# Reading a nanobody interface with YhgF

The starting design was a nanobody that sat against the Bacillota protein YhgF, using all three CDR loops and part of its framework. Every structure here was computed, and every effect on binding was a prediction drawn from the modelled interface, never a measurement.

Target sequence: MRPERDPRDELPAPLLKKDVLQLEDLKSGMELQGTVRNVVDFGAFVDIGVKQDGLVHISKLTKRFVKHPLDIVSVGDIVTVWVDSVDKQKGRVSLTMLPPGE

Starting binder sequence: DVQLVESGGGLVQAGGSLGLSCAASGTTIRDNVVGWYRQAPGKQREMVATSLSSSSIYYADSAKGRFTISRDNAKNTVYLQMNSLKPEDTAVYYCNYFDLDRISPASDYWGQGTQVTVSS

Predicted complex (target, then binder):
Amino acid sequence: MRPERDPRDELPAPLLKKDVLQLEDLKSGMELQGTVRNVVDFGAFVDIGVKQDGLVHISKLTKRFVKHPLDIVSVGDIVTVWVDSVDKQKGRVSLTMLPPGE
Amino acid sequence: DVQLVESGGGLVQAGGSLGLSCAASGTTIRDNVVGWYRQAPGKQREMVATSLSSSSIYYADSAKGRFTISRDNAKNTVYLQMNSLKPEDTAVYYCNYFDLDRISPASDYWGQGTQVTVSS
């Protein structure tokens, strides 16, 4: 008896090793999808497939005034983000949820 | 044991100035997130200023041009200089620190708050 399920029932292959995103691959303006992992008063940390979650500051969640990031996002949300900047020395990524331009 | 201790609050007349300090211990604020928040009675806590780095500083619209966040890494202290104060600035002001070297709910620290009261 197989333990649980057929390997073909797993998520689609785009997350295989050849799709693994490295910090050095990130460029300002790059569009990504990520999962919200932590929400704090100054913003949200988003898992974009690199070692350390990227930060979306509260001012970058939406154009309108936001009292708390939980008004816009929750842990587990899949969000579209763009790379704002990368600190390669510290391994840190700043992200925005504001599309480039308008 | 991370601790944040705010000081410098008090009563001030509208148009006046007040400097707040937040001394951190048990951690190093260098290269980590620091910020100031405030909460008026019956309102949600709101961001006043956030410093992600010496060159990445964000202010709420209500604070722009009047308030300045700064830090002294050698003294491990965060400051908020508040100028041109208005009665609507009356609130408890909280210092916030987040350790970017370990991103988790346990890396988010808050001080006890210091009362700022601006009389008209």
């Amino acid at each position: 008896m197989r333990p649980e399920r057929d390997p073909r029932d797993e998520l689609p292959a785009p997350l295989l090793k050849k799709d693994v995103l490295q910090l050095e691959d990130l460029k300002s303006g790059m569009e990504l999808q990520g999962t919200v992992r932590n929400v704090v008063d100054f913003g949200a940390f988003v898992d974009i497939g690199v070692k350390q979650d990227g930060l979306v500051h509260i001012s970058k969640l939406t154009k309108r005034f936001v009292k708390h990031p939980l008004d816009i996002v929750s842990v587990g949300d899949i969000v579209t983000v763009w790379v704002d900047s990368v600190d390669k020395q510290k391994g840190r990524v700043s992200l925005t949820m504001l599309p480039p331009g308008e | 044991d991370v601790q944040l201790v705010e000081s410098g609050g008090g009563l001030v007349q509208a148009g006046g100035s007040l400097g707040l300090s937040c001394a951190a211990s048990g951690t190093t604020i260098r290269d980590n997130v620091v910020g100031w928040y405030r909460q008026a009675p019956g309102k949600q806590r709101e961001m006043v200023a956030t410093s992600l780095s010496s060159s990445s500083i964000y202010y709420a619209d209500s604070a722009k041009g009047r308030f300045t966040i700064s830090r002294d890494n050698a003294k491990n202290t965060v400051y908020l200089q508040m100028n041109s104060l208005k009665p609507e600035d009356t609130a408890v002001y909280y210092c916030n620190y987040f350790d970017l070297d370990r991103i988790s709910p346990a890396s988010d620290y808050w001080g006890q708050g210091t009362q700022v009261t601006v009389s008209s």

Residues are numbered sequentially along each chain, not by an antibody scheme.

At the center of the interface, binder Val33, Thr50 and Phe98 gathered around target Phe42, while binder Phe98, Leu100 and Ile103 covered target Phe45. In CDR2, Leu52 lay against target Leu55, and Thr50 and Tyr58 met target His57. Charged residues bordered this largely hydrophobic patch: binder Asp31, Arg45 and Asp101 formed salt bridges with target Lys90, Asp41 and Arg92, respectively.

A script chose the replacements. Each variant was built on the best design so far, the incumbent, and compared with it.

## The phenylalanine patch and the CDR2 flank

The first variant carried Ile103Leu in CDR3, where the isoleucine had rested against target Phe45 and Gln52. Adding this replacement was predicted to make binding much tighter, and the variant became the incumbent. Leucine kept both partners, but the whole binder shifted. Binder Met47 reached target Asp41 and binder Ser56 reached target His57, while the salt bridge from binder Arg45 was lost and binder Asp31 came near target Asp87. Since the two isomers differ only in branching, the gain probably came from shape and the altered seating.

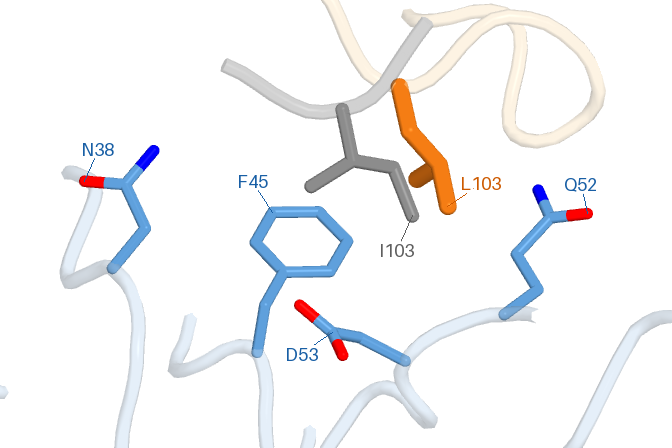
Ile103Leu is shown near target Phe45 and Gln52, with the old side chain gray, the new one orange and target residues blue. The close-ups each come from a single predicted structure, whose polar contacts are dashed; a bond that most other predictions lack is treated as absent in the text.

Tyr58Val changed a CDR2 tyrosine that, in the shifted pose, lay against target Ile58 and Val66 and hydrogen bonded to the Val66 backbone. With it included, the binder was expected to fall far short of the incumbent. Valine touched target Ile58 and Ser59 but made no bond to Val66, and binder Ser56 lost its contact with target His57. A short side chain that branches next to the backbone may have fitted this surface poorly.

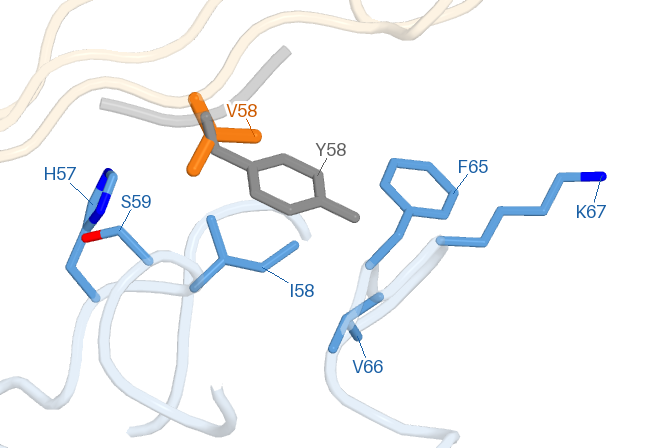
Tyr58Val is shown with target Ile58, Ser59 and Val66.

Phe98Arg replaced the CDR3 ring that sat against target Phe42 and Phe45. With this replacement, the binder ranked far below the incumbent in predicted binding. No reliable pose emerged, so the arginine's contacts could not be read. A likely cause was the cost of stripping water from a charged group to bury it in a hydrophobic patch.

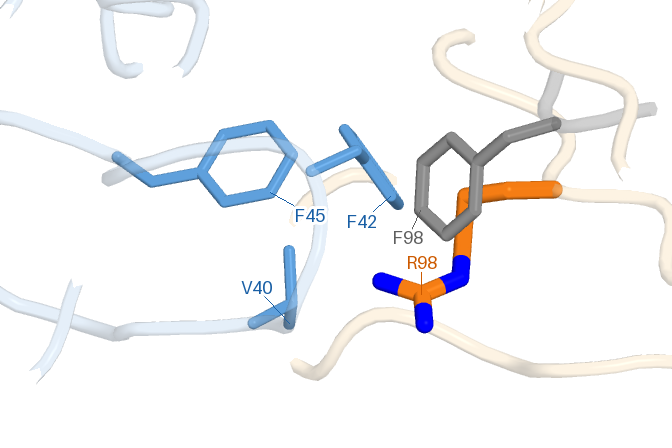
Phe98Arg is shown with target Val40, Phe42 and Phe45.

Tyr58Ser returned to the tyrosine that contacted target Ile58 and Val66. With serine installed, the design was predicted to be a roughly equivalent binder, and the incumbent stayed. Serine only grazed target His57, Ile58 and Ser59, but binder Thr50 gained a hydrogen bond to His57, which may have compensated. Losing the ring was therefore tolerable, suggesting that valine's own shape or chemistry had contributed to its penalty.

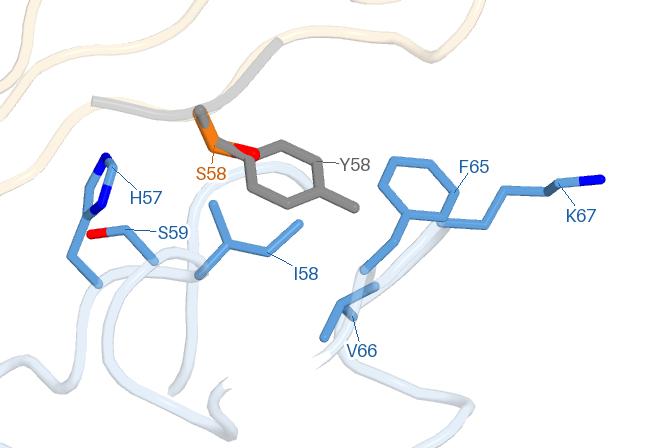
Tyr58Ser is shown with target His57, Ile58, Ser59 and Val66.

Tyr58Trp put a larger ring in place of the same tyrosine, beside target Ile58 and Val66. Adding it was computed to tighten binding, and this variant became the incumbent. Tryptophan preserved the Ile58 contact and the hydrogen bond to the Val66 backbone, and also spread onto target Phe65 and Lys67. Elsewhere, binder Tyr37 gained a hydrogen bond to target Asp41. The indole probably suited this loop because it combines a broad nonpolar face with a hydrogen bond donor.

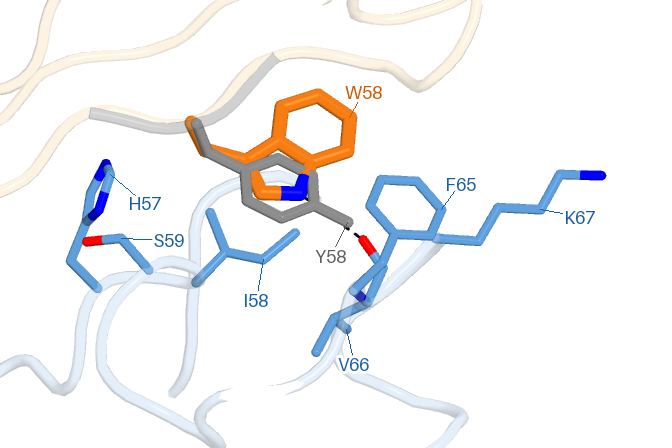
Tyr58Trp is shown with target Ile58, Phe65, Val66 and Lys67.

Phe98Tyr added a hydroxyl to the ring touching target Phe42 and Phe45. With it included, the binder was expected to track the incumbent closely, and the variant was set aside. Tyrosine held both contacts, and a new salt bridge from binder Asp99 to target Arg92 brought no evident benefit. The aromatic ring seemed to be what mattered here.

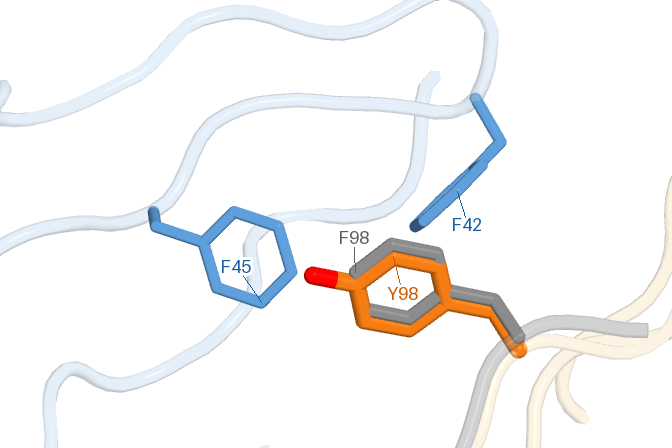
Phe98Tyr is shown with target Phe42 and Phe45.

## The polar rim around target Arg92 and His57

Asp31Gly removed a CDR1 side chain that lay near the like charge of target Asp87, at a position whose backbone hydrogen bonded to target Arg92. With glycine, the design ranked far below the incumbent in modelled binding. The backbone bond survived, but the pose moved: binder Tyr37 lost its hydrogen bond to target Asp41, and binder Met47 left target Asp41 and Phe42. Aspartate may have helped shape CDR1 in a way that outweighed any repulsion.

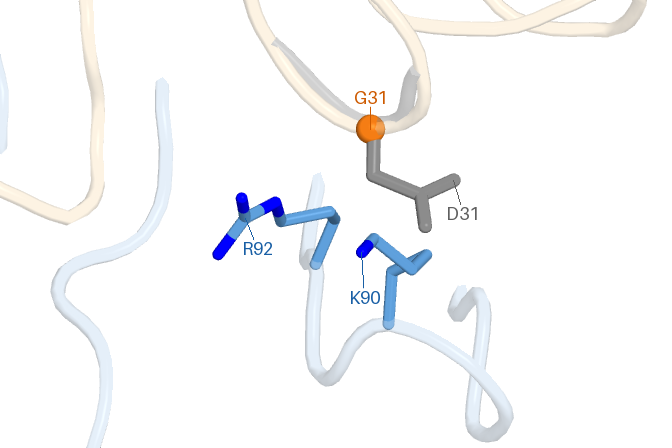
Asp31Gly is shown with target Lys90 and Arg92, the old binder laid onto the new pose.

Ser56Pro altered the CDR2 serine resting on target His57. With proline installed, the design was predicted to be an inferior binder. Proline contacted target Ser59 and Lys60 instead and made a backbone hydrogen bond to Ser59, while binder Ser55 lost its backbone bond to Lys60. Proline restricts the backbone, and it probably bent the loop into a less favorable arrangement.

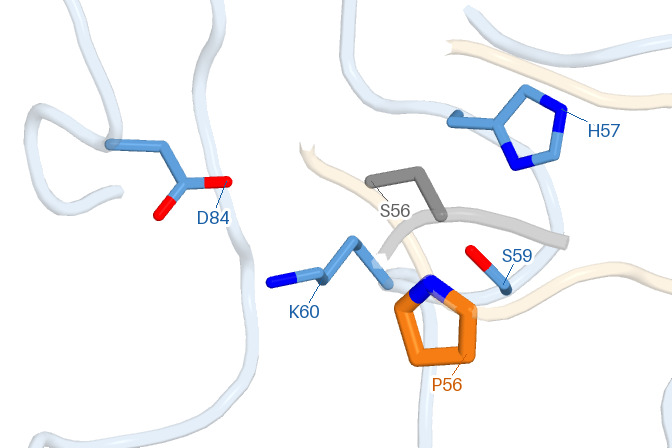
Ser56Pro is shown with target His57, Ser59 and Lys60.

Ser56Leu placed a larger, hydrophobic side chain at that same contact with target His57. Adding it was predicted to make binding much weaker. The binder shifted, and leucine lay against target Ser85, Asp87, Arg92 and Ser94. Some contacts formed elsewhere, but the hydrogen bonds from binder Asn32 to target Arg92 and from binder Tyr37 to target Asp41 disappeared. The site probably lacked room for leucine in the incumbent's pose.

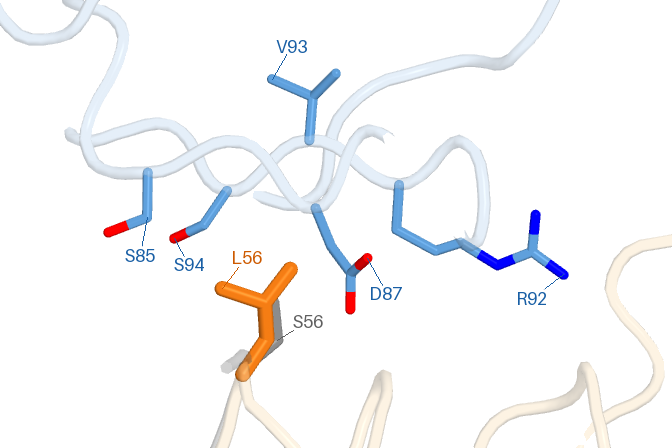
Ser56Leu is shown with target Ser85, Asp87, Arg92 and Ser94, the old binder laid onto the new pose.

Asp31Gln put a neutral amide in place of the aspartate that sat near target Asp87 and bonded through its backbone to target Arg92. With glutamine included, the binder was expected to underperform the incumbent by a wide margin. The backbone bond remained and the like-charge pairing was gone, so the contacts did not explain the result. As with glycine, removing an apparent flaw was costly.

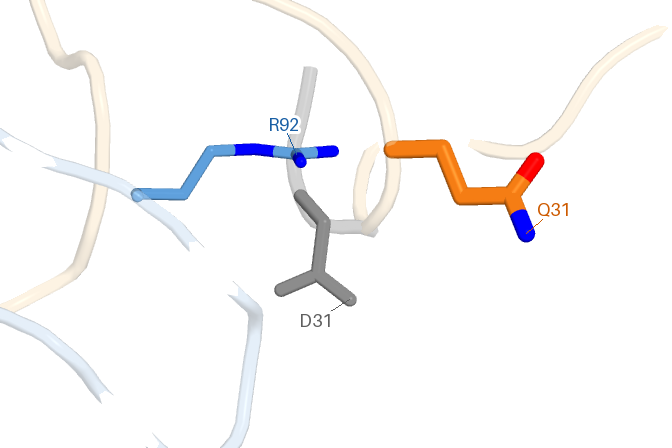
Asp31Gln is shown with target Arg92, the old binder laid onto the new pose.

Asp101Tyr replaced the CDR3 aspartate that formed a salt bridge with target Arg92. With tyrosine, the design ranked alongside the incumbent in predicted binding and was not carried forward. The ring lay against target Lys90 and Arg92 and the tyrosine hydrogen bonded to the latter, while binder Asn32 lost its own bond to that arginine. Packing against these long basic side chains apparently offset the lost interactions.

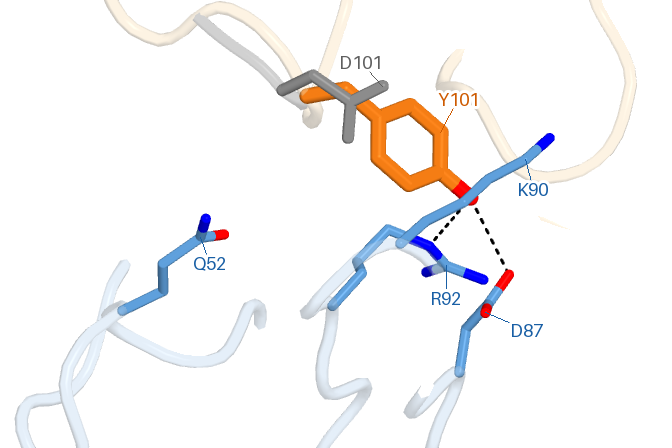
Asp101Tyr is shown with target Gln52, Asp87, Lys90 and Arg92.

## Across the CDR loops

The next variant combined Ser53Asp in CDR2 with Phe98Tyr and Ala106Glu in CDR3. Of the old residues, only Phe98 had steady target partners, Phe42 and Phe45. With all three installed, the design was predicted to be a superior binder, and it became the incumbent. Tyr98 kept both partners, and neither acidic residue made a lasting contact, so the contacts left the gain unexplained. Phe98Tyr alone had been neutral, which hinted at a role for the added charges or for the combination, but no single replacement could be credited.

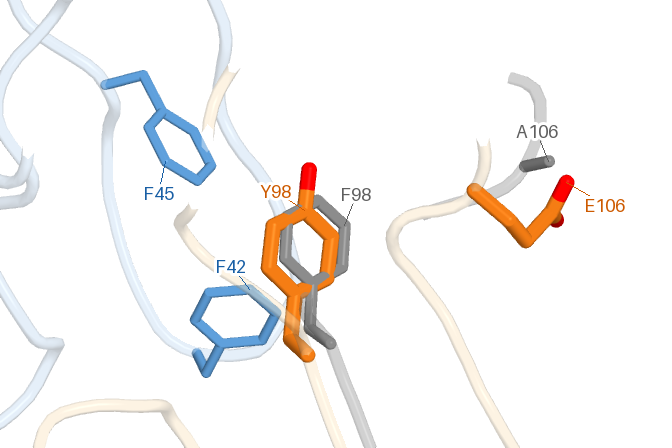
Phe98Tyr and Ala106Glu are shown with target Phe42 and Phe45.

Ser55Gly, Ser56Ala and Asp101Val came together. Binder Ser55 had bonded through its backbone to target Lys60, Ser56 had rested on target His57, and Asp101 by now only brushed target Lys90 and Arg92. Adding the three was predicted to leave binding about the same, so the incumbent stayed. Glycine and alanine preserved the serines' contacts, valine settled against Lys90 and Arg92, and binder Leu103 reached target Asp53. Small size may have mattered more than the hydroxyls in this CDR2 turn, although the combination could have hidden opposing effects.

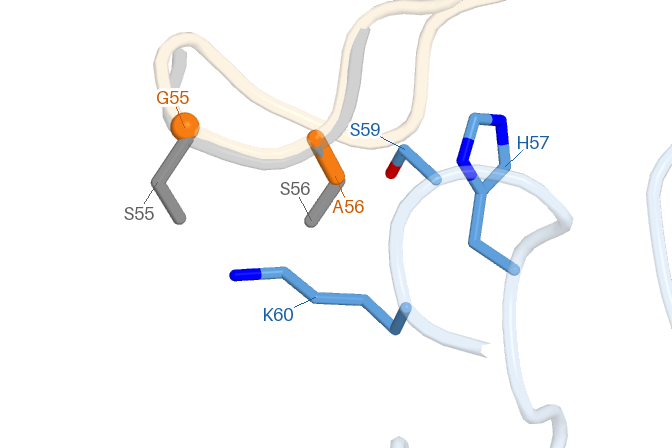
Ser56Ala and Ser55Gly are shown with target His57, Ser59 and Lys60.

Asp101Tyr was then tried on this newer incumbent, whose aspartate made only light contact with target Lys90 and Arg92. With it included, the binder was expected to keep pace with the incumbent, and aspartate was retained. This time tyrosine leaned on Lys90 alone. Similar outcomes in two backgrounds suggested that binder position 101 was permissive.

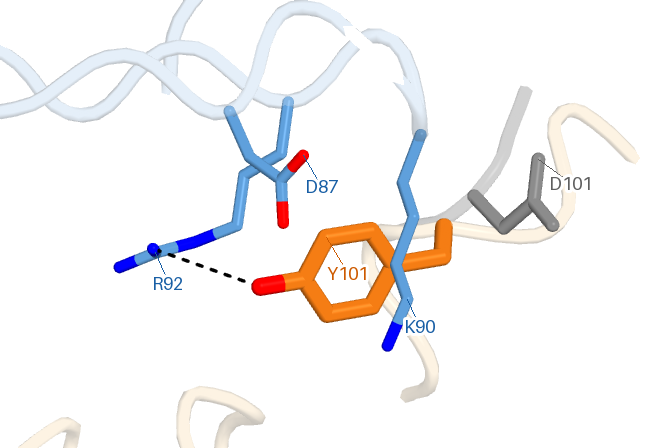
Asp101Tyr is shown with target Asp87, Lys90 and Arg92.

Another variant joined Asp31Ser, Tyr59Leu and Tyr98Leu. Binder Asp31 had been near target Asp87, Tyr59 had skimmed target Phe65, and Tyr98 had pressed against target Phe42 and Phe45. With these replacements, the design ranked far below the incumbent in computed binding. It could not be placed on the target with confidence. Earlier variants made the losses of Asp31 and of the ring at position 98 plausible causes, but the three effects could not be separated.

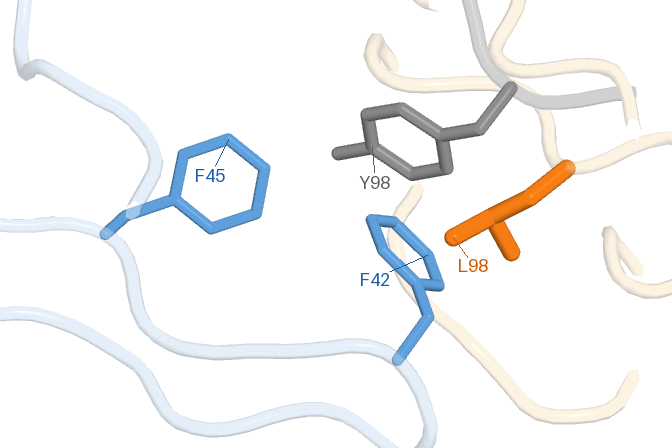
Tyr98Leu is shown with target Phe42 and Phe45.

Asp53Leu was combined with Trp58Tyr and Leu103Ile. Binder Asp53 and Leu103 had no steady target partners in the incumbent, whereas Trp58 covered target Ile58, Phe65 and Lys67 and bonded to the Val66 backbone. With all three installed, the design was predicted to be a far inferior binder. Tyrosine kept the backbone bond and touched target Ile58 and Ser59, but gave up Phe65 and Lys67. Binder Leu53 grazed target Ser85, Ile103 met target Phe45, and Tyr37 lost its hydrogen bond to target Asp41. Reversing two earlier gains probably contributed, though the share of each replacement was unknown.

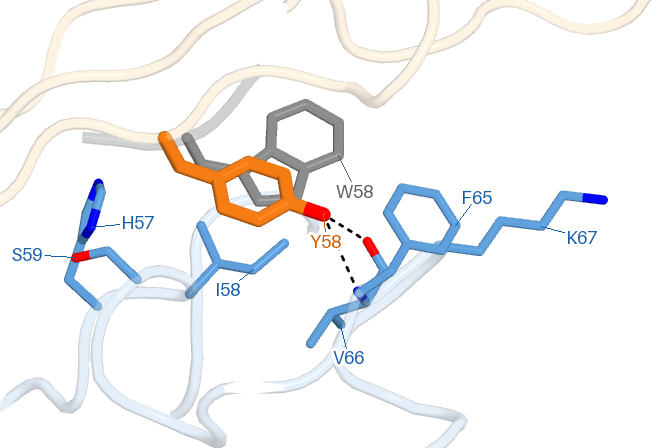
Trp58Tyr is shown with target Ile58, Ser59, Phe65, Val66 and Lys67.

## The whole interface

The best design carried Ser53Asp, Tyr58Trp, Phe98Tyr, Ile103Leu and Ala106Glu. It was predicted to bind far better than the start, and its interface was modelled with confidence.

Final binder sequence: DVQLVESGGGLVQAGGSLGLSCAASGTTIRDNVVGWYRQAPGKQREMVATSLDSSSIWYADSAKGRFTISRDNAKNTVYLQMNSLKPEDTAVYYCNYYDLDRLSPESDYWGQGTQVTVSS

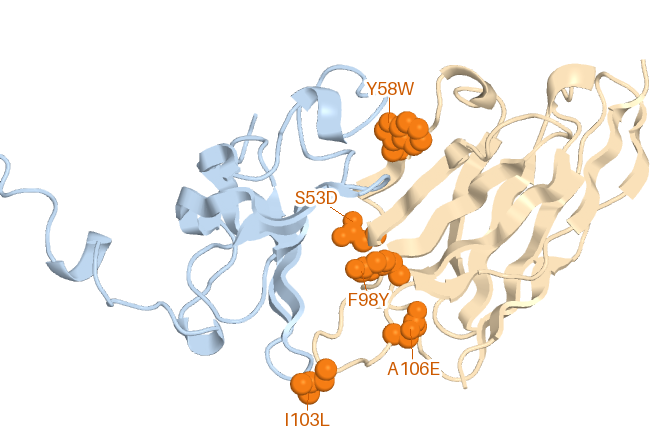
The final complex is shown with the target pale blue, the binder pale orange and the side chains that differ from the start as orange spheres.

The predictions favored two aromatic anchors on the binder. Position 98 took phenylalanine or tyrosine against target Phe42 and Phe45, within a patch also covered by binder Val33, Met47, Thr50 and Leu100. Position 58 did best with tryptophan, which spanned target Ile58, Phe65 and Lys67 while bonding to the Val66 backbone.

Around these anchors, the predictions favored a small residue at binder position 56 beside target His57, aspartate at 31 despite its acidic neighbor, and leucine over isoleucine at 103, even though that leucine ended with no steady contact. Position 101 tolerated change, and the acidic residues at 53 and 106 were supported only as part of a combination. The choices they argued against were arginine at 98, valine at 58, proline or leucine at 56, and glycine or glutamine at 31.